The target is a CENP-V/GFA domain-containing protein from Alphaproteobacteria.

Target sequence: MSEQHEGGCLCGATRYVFSGAPRFAIRCYCRDCQRVSGGGHAPQIAVGRDGLTVTGALKIHRRTAESGSDLEFGFCGECGSPLTKSTSRAPEIAFLYVGSLDNPAIVAEFKPVFEAARQPWDQG

Starting nanobody (VHH), numbered sequentially along its chain: QLQLVESGGGLVQAGGSLRLSCTASGSYFAIGWFRQGPGKEREFVAYINSEDGITWYADSVKGRFTISRDNAKNTLYLQMNSLKSEDTAVYYCAALRMGSEIEYVWGKGTRVTVSS

Modelled complex:
Amino acid sequence: MSEQHEGGCLCGATRYVFSGAPRFAIRCYCRDCQRVSGGGHAPQIAVGRDGLTVTGALKIHRRTAESGSDLEFGFCGECGSPLTKSTSRAPEIAFLYVGSLDNPAIVAEFKPVFEAARQPWDQG
Amino acid sequence: QLQLVESGGGLVQAGGSLRLSCTASGSYFAIGWFRQGPGKEREFVAYINSEDGITWYADSVKGRFTISRDNAKNTLYLQMNSLKSEDTAVYYCAALRMGSEIEYVWGKGTRVTVSS
Repeated sequence: MSEQHEGGCLCGATRYVFSGAPRFAIRCYCRDCQRVSGGGHAPQIAVGRDGLTVTGALKIHRRTAESGSDLEFGFCGECGSPLTKSTSRAPEIAFLYVGSLDNPAIVAEFKPVFEAARQPWDQG
Repeated sequence: QLQLVESGGGLVQAGGSLRLSCTASGSYFAIGWFRQGPGKEREFVAYINSEDGITWYADSVKGRFTISRDNAKNTLYLQMNSLKSEDTAVYYCAALRMGSEIEYVWGKGTRVTVSS
């Protein structure tokens, strides 16, 4: 039986649930993740889109990356909390920002990605 | 450079079994199998994480298919049991890696036909 995990935004208006273990976890230093998170990087997990249910006030901001891929950034329409990210390069996967998990400790390790964009002040 | 080579496809009767193989070299986050049936979009089948070995299966194959990996041979396997006609598809080995973005590297595919 797959274990269920939950998360949501700061205000509680947008929630999600997914089943099973995260497929992998990354710490993304790209400029988009810096802007979306408001920090130097964004820890996130990949889950299967088929097992992810989001309810409430989710809004989507769409943009095309320099590579030509289509990106979708999901956030709470009431409080602005970033929750999800998806890319046309891996459409069956959804990314969830780890800070939005009810229990972020389910993630043990992260692979750093896009380290070339890491800011000098971001040591972690 | 990441390279993926599938083998093991063929014709099999419903209820039968096949084992697919994929040799893979290089670095990736995860590796698995996708399939594309006639007139359908490519769909996820099974996946194994390269670090912790955790597996994930599509609901349509859970309990019938088993993904495994032989690290000494750099080989990924998909054991397919209790095959049904709806399992007929081209099966692709796919590895998810970091290039300029997170992206799949795909094998050329191996055809599986399940006759009723």

All structures and binding outcomes here are computational predictions, and none has been measured.

Q: What does the replacement E103K do to the starting nanobody?

A: Computed binding goes down. Binder E103 forms a salt bridge with R89, in a loop of the target, and with lysine there the model finds no reliable arrangement. The likely cause is the charge reversal, which removes an attraction and would put like charges together. The starting design remains the current lead.

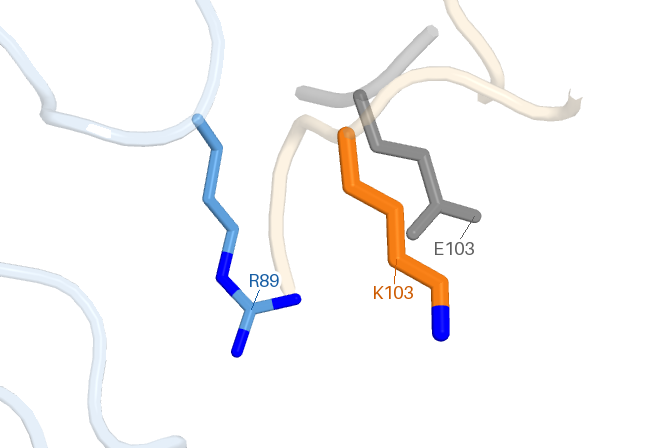
E103K beside target R89, with the old side chain in gray, the new one in orange and the target residue in blue. Dashes in these pictures mark polar contacts in a single prediction; the discussion ignores those that don't recur across predictions.

Q: How does the mutant I54R fare?

A: It is far more likely to bind, by the model, and becomes the current lead. Binder I54 rests against target A21, whereas the arginine only grazes A21 and P22. Elsewhere, binder L96 gains contact with target I93 and binder M98 with target F24 and I26, while binder F29 leaves target V113. This hydrophobic repacking may contribute, since the arginine's own contacts hardly explain so large a gain.

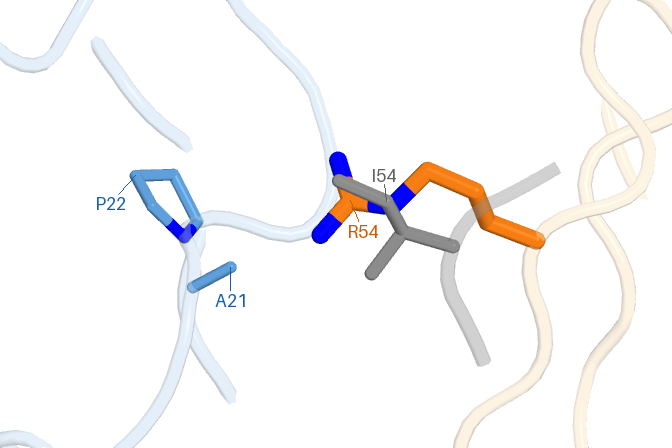
I54R with target A21 and P22.

Q: What happens with N49F, which puts an aromatic ring in place of a small amide?

A: Computed binding drops sharply, so N49 stays. The asparagine only skims target R23 and F24, and phenylalanine lies against both. However, binder W56 trades its hydrogen bond to the backbone of target A21 for simple packing, and binder M98 loses target I26 and K111. Although binder Y47 gains a hydrogen bond to target E92, the bulky ring seems to disturb more than it adds.

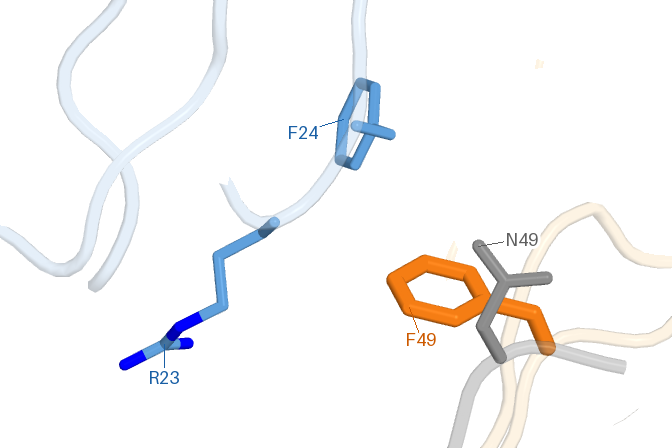
N49F with target R23 and F24.

Q: What is the effect of Y104N?

A: By the model, this mutant is much less likely to bind than the current lead. Binder Y104 lies against target A90 and E92, hydrogen bonds to E92, and makes a backbone-to-backbone hydrogen bond with target R89. The asparagine version cannot be placed with confidence. A short amide probably cannot cover this loop as the tyrosine ring does, and Y104 is kept.

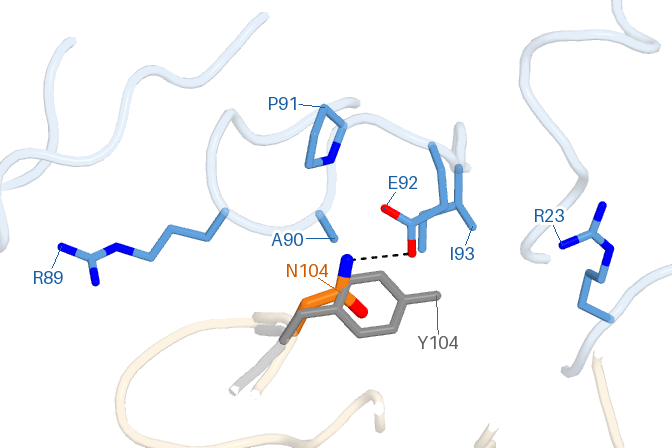
Y104N with target R23 and the stretch from R89 to I93.

Q: How does R54T compare with the current lead?

A: Computed binding falls a long way, and R54 is retained. Arginine lightly contacts target A21 and P22, while threonine brushes only A21. The packing that arrived with arginine, of binder L96 against target I93 and binder M98 against target F24 and I26, disappears, and new hydrogen bonds elsewhere do not compensate. Threonine and isoleucine are both shorter, branched and uncharged, suggesting that length or positive charge matters here.

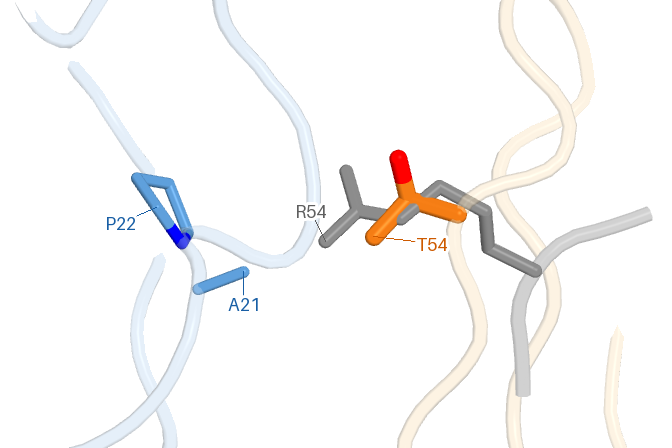
R54T with target A21 and P22.

Q: What follows from the replacement Y47T?

A: The mutant is less likely to bind, by the model, so the current lead keeps Y47. Both side chains sit against target R23. With threonine, binder M98 loses target F24, I26 and K111, although binder F29 picks up target I26 and V113 and binder N49 bonds to the R23 backbone. The larger ring may help set how the nanobody sits on the target's strands.

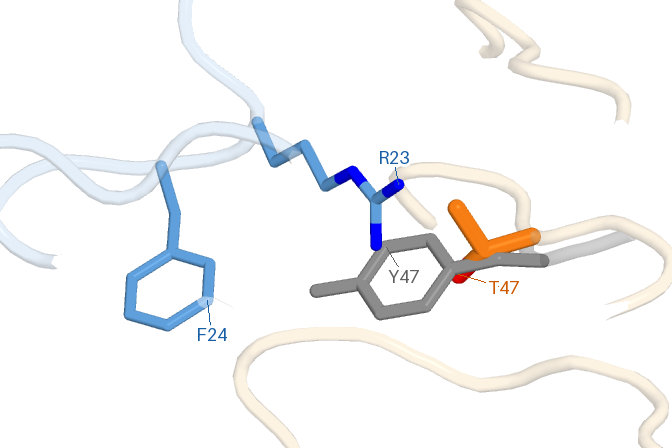
Y47T with target R23 and F24.

Q: What does N49Q, which lengthens the amide side chain by one carbon, do?

A: Computed binding goes up, and N49Q joins I54R in the current lead. Where asparagine merely brushes target R23 and F24, glutamine forms a hydrogen bond to the R23 backbone, plausibly thanks to its extra reach. Binder I102 also gains contact with target I26 and V113. The gain comes despite some losses, including the hydrogen bond from binder W56 to target A21 and the contact of binder L96 with target I93.

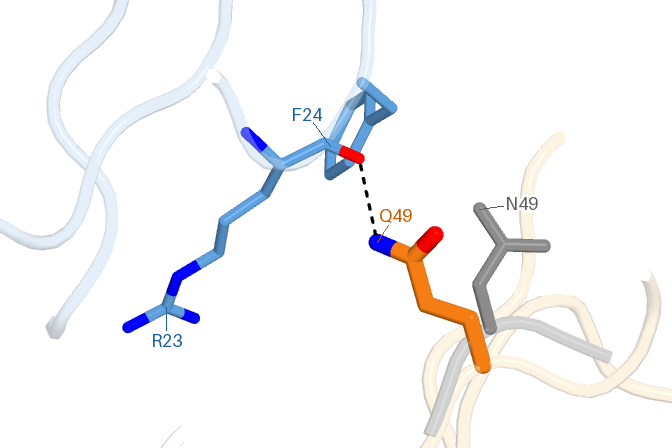
N49Q with target R23 and F24.

Q: How does the model respond to G99D?

A: It rates the mutant more likely to bind, and G99D is carried forward in the current lead. Glycine and aspartate alike make only glancing contact with target F114. Nearby, binder E101 gains a hydrogen bond to target S69, and binder I102 moves from target I26 and V113 to F114. A salt bridge between binder E51 and target K111 is lost. The benefit looks indirect, perhaps because replacing a flexible glycine changes the loop's preferred shape.

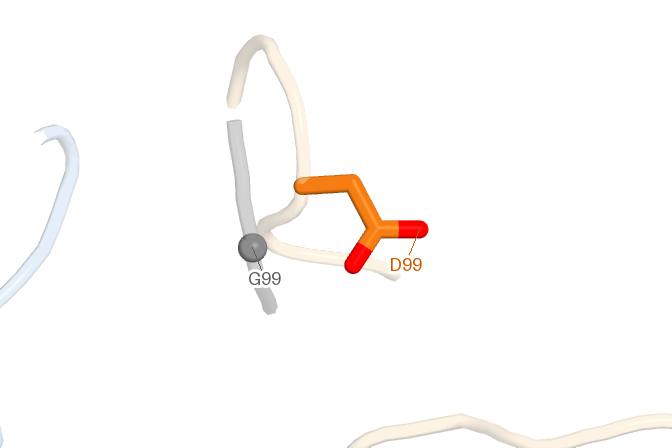
G99D, with no target residue near enough to be drawn.

Q: In the same binder loop, what comes of E101T?

A: Computed binding goes down steeply, and E101 stays. The glutamate hydrogen bonds to target S67 and S69 and forms a salt bridge with target R89. Threonine does none of this and just grazes target F114. It appears to lack both the reach and the negative charge that suit this polar patch.

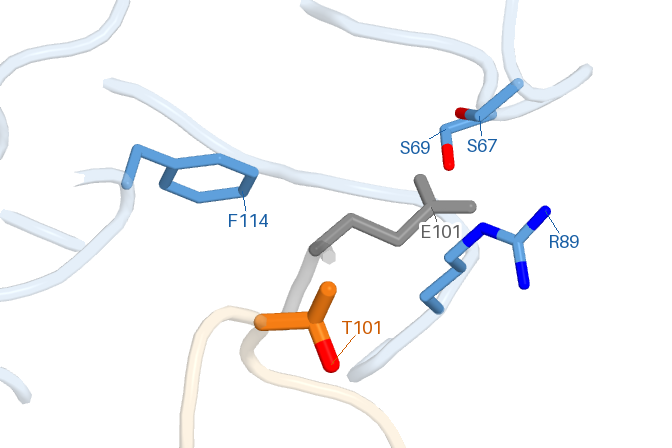
E101T with target S67, S69, R89 and F114.

Q: Where does Y47Q stand against the current lead?

A: It is far less likely to bind, by the model, and is set aside. Binder Y47 leans on target R23, but glutamine makes only faint contact with R23 and F24, and the nanobody shifts on the target. Binder Q49 and R54 lose their hydrogen bonds to the backbones of target R23 and P22, respectively, and binder F44 parts from target E92. The tyrosine may therefore support its neighbours' contacts as well as its own.

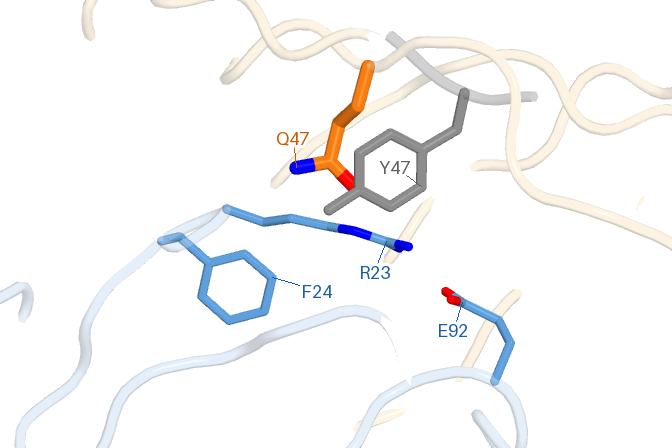
Y47Q with target R23, F24 and E92.

Q: What happens when Y104E introduces an acidic side chain?

A: There is a large fall in computed binding, so tyrosine remains. Like tyrosine, glutamate contacts target A90 and E92 and keeps the backbone bond with target R89, though its hydrogen bond to E92 now goes to the backbone. The nanobody shifts, losing the Q49 and R54 hydrogen bonds and the contact of its F44 with target E92. Removing the ring and placing an acid beside E92 may both be unfavorable.

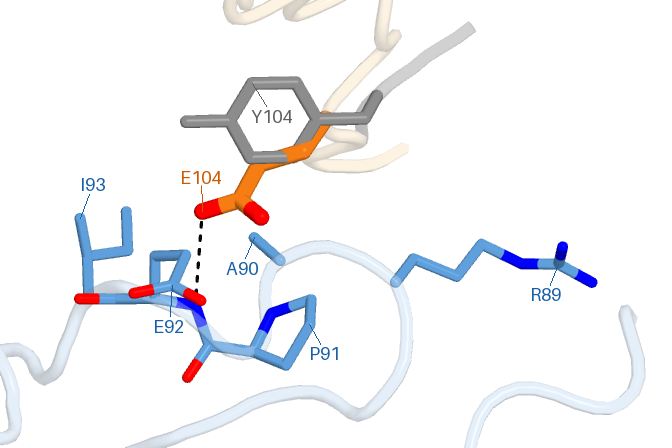
Y104E with target R89, A90, P91, E92 and I93.

Q: What about Q49E, which turns an amide into an acid of similar shape?

A: The model makes this mutant much less likely to bind, and Q49 is kept. The hydrogen bond to the backbone of target R23 gives way to slight contact with R23 and F24. Binder W56 gains target A21 and P22, while binder F44 loses target E92. Glutamine can donate a hydrogen bond and charged glutamate cannot, which may explain why equal reach is not enough.

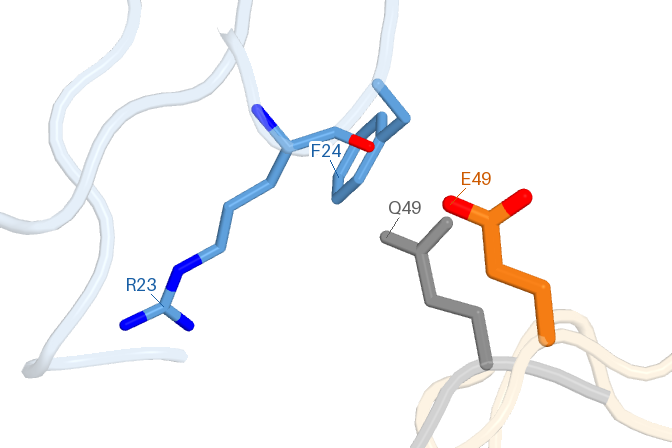
Q49E with target R23 and F24.

Q: How does Y47H, an exchange of one aromatic ring for another, turn out?

A: Computed binding is far lower, leaving the current lead unchanged. Tyrosine rests on target R23, whereas histidine has no consistent contact with the target. The hydrogen bonds from binder Q49 and R54 vanish, as does the contact of binder F44 with target E92. New contacts with target S2 and I93 do not make up for this. A smaller, more polar ring apparently cannot stand in for tyrosine.

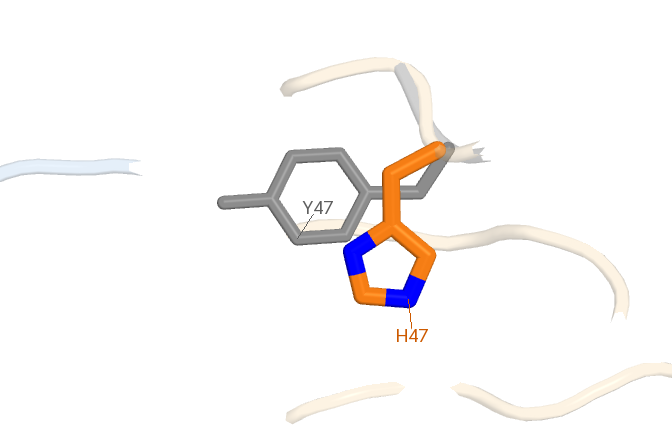
Y47H, with the old binder laid onto the new pose and no target residue close enough to be drawn.

Q: What is the result of S100K?

A: Computed binding is about the same, and the current lead keeps S100. Serine and lysine each only skim target F114, and no contacts change elsewhere. The position probably lies at the edge of the interface, where there is room for a long, charged side chain.

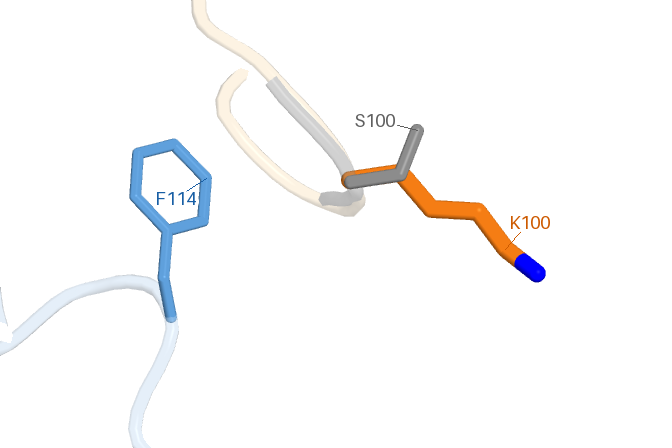
S100K with target F114.

Q: What does the hydrophobic replacement Q49L bring?

A: The mutant is far less likely to bind, by the model, and is not kept. Leucine's side chain cannot make glutamine's hydrogen bond to the backbone of target R23, and it only brushes target F24. Binder E51 regains its salt bridge with target K111, but binder R54 loses its bond to target P22, and binder D52 comes near the like-charged target E109. Together with the other variants at 49, this points to a need for a long, neutral hydrogen bond donor.

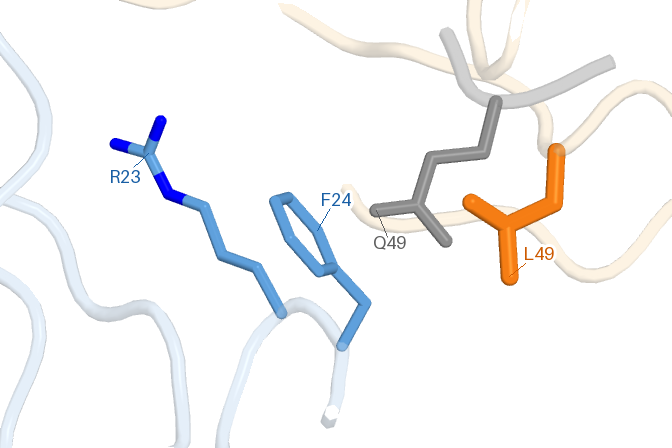
Q49L with target R23 and F24.

Q: What happens when Y104R introduces a basic side chain?

A: Computed binding goes down by a wide margin, and Y104 stays. Arginine keeps the backbone bond with target R89 and forms a salt bridge with target E92, but it gives up tyrosine's packing against A90 and E92 and comes close to the positive target R23. Binder Q49 and R54 lose their hydrogen bonds to the target backbone, although R54 gains a salt bridge with target E109. Since asparagine, glutamate and arginine all do poorly here, the ring's packing seems hard to replace with polar contacts.

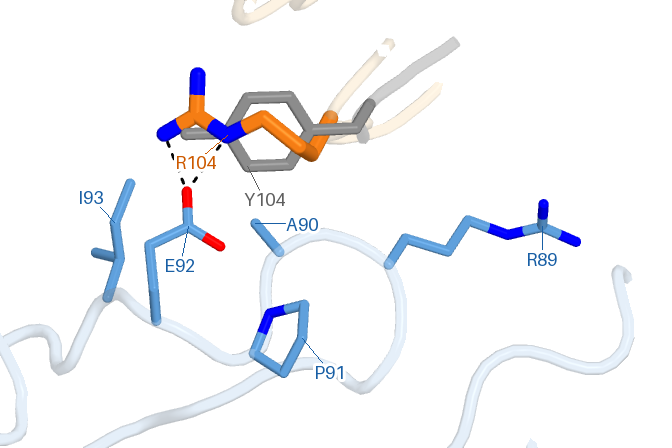
Y104R with target R89, A90, P91, E92 and I93.

The best design overall carries I54R, N49Q and G99D. By the model, it is far more likely to bind than the start, and its interface is predicted with confidence.

Final sequence: QLQLVESGGGLVQAGGSLRLSCTASGSYFAIGWFRQGPGKEREFVAYIQSEDGRTWYADSVKGRFTISRDNAKNTLYLQMNSLKSEDTAVYYCAALRMDSEIEYVWGKGTRVTVSS

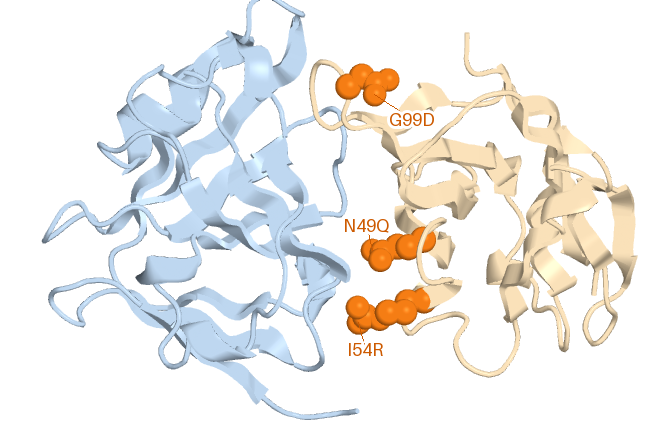
The whole final complex, with the target in pale blue, the binder in pale orange and the side chains that differ from the start as orange spheres.

The predictions favor a binder that holds both the target's P22 to F24 segment and its R89 to E92 loop. At the first, they favor tyrosine at binder position 47 against target R23, glutamine at 49 to reach the R23 backbone, and arginine at 54, which in the final design hydrogen bonds to the P22 backbone. At the loop, they favor glutamates at binder positions 101 and 103 to pair with target R89, with E101 also bonding to target S67 and S69, and tyrosine at 104 lying across target A90 and E92.

Hydrophobic side chains complete the modelled interface, though none of these was varied. Binder F29, L96, M98 and I102 together cover target F24, F95, K111, V113 and F114, while binder F34 and F44 meet target E92. Aspartate is favored over glycine at binder position 99, probably indirectly, and position 100 accepts serine or lysine.

The predictions argue against removing the acids that face target R89, replacing the tyrosines at binder positions 47 and 104 with smaller or charged residues, putting a hydrophobic or acidic residue at 49, or using a short, branched one at 54.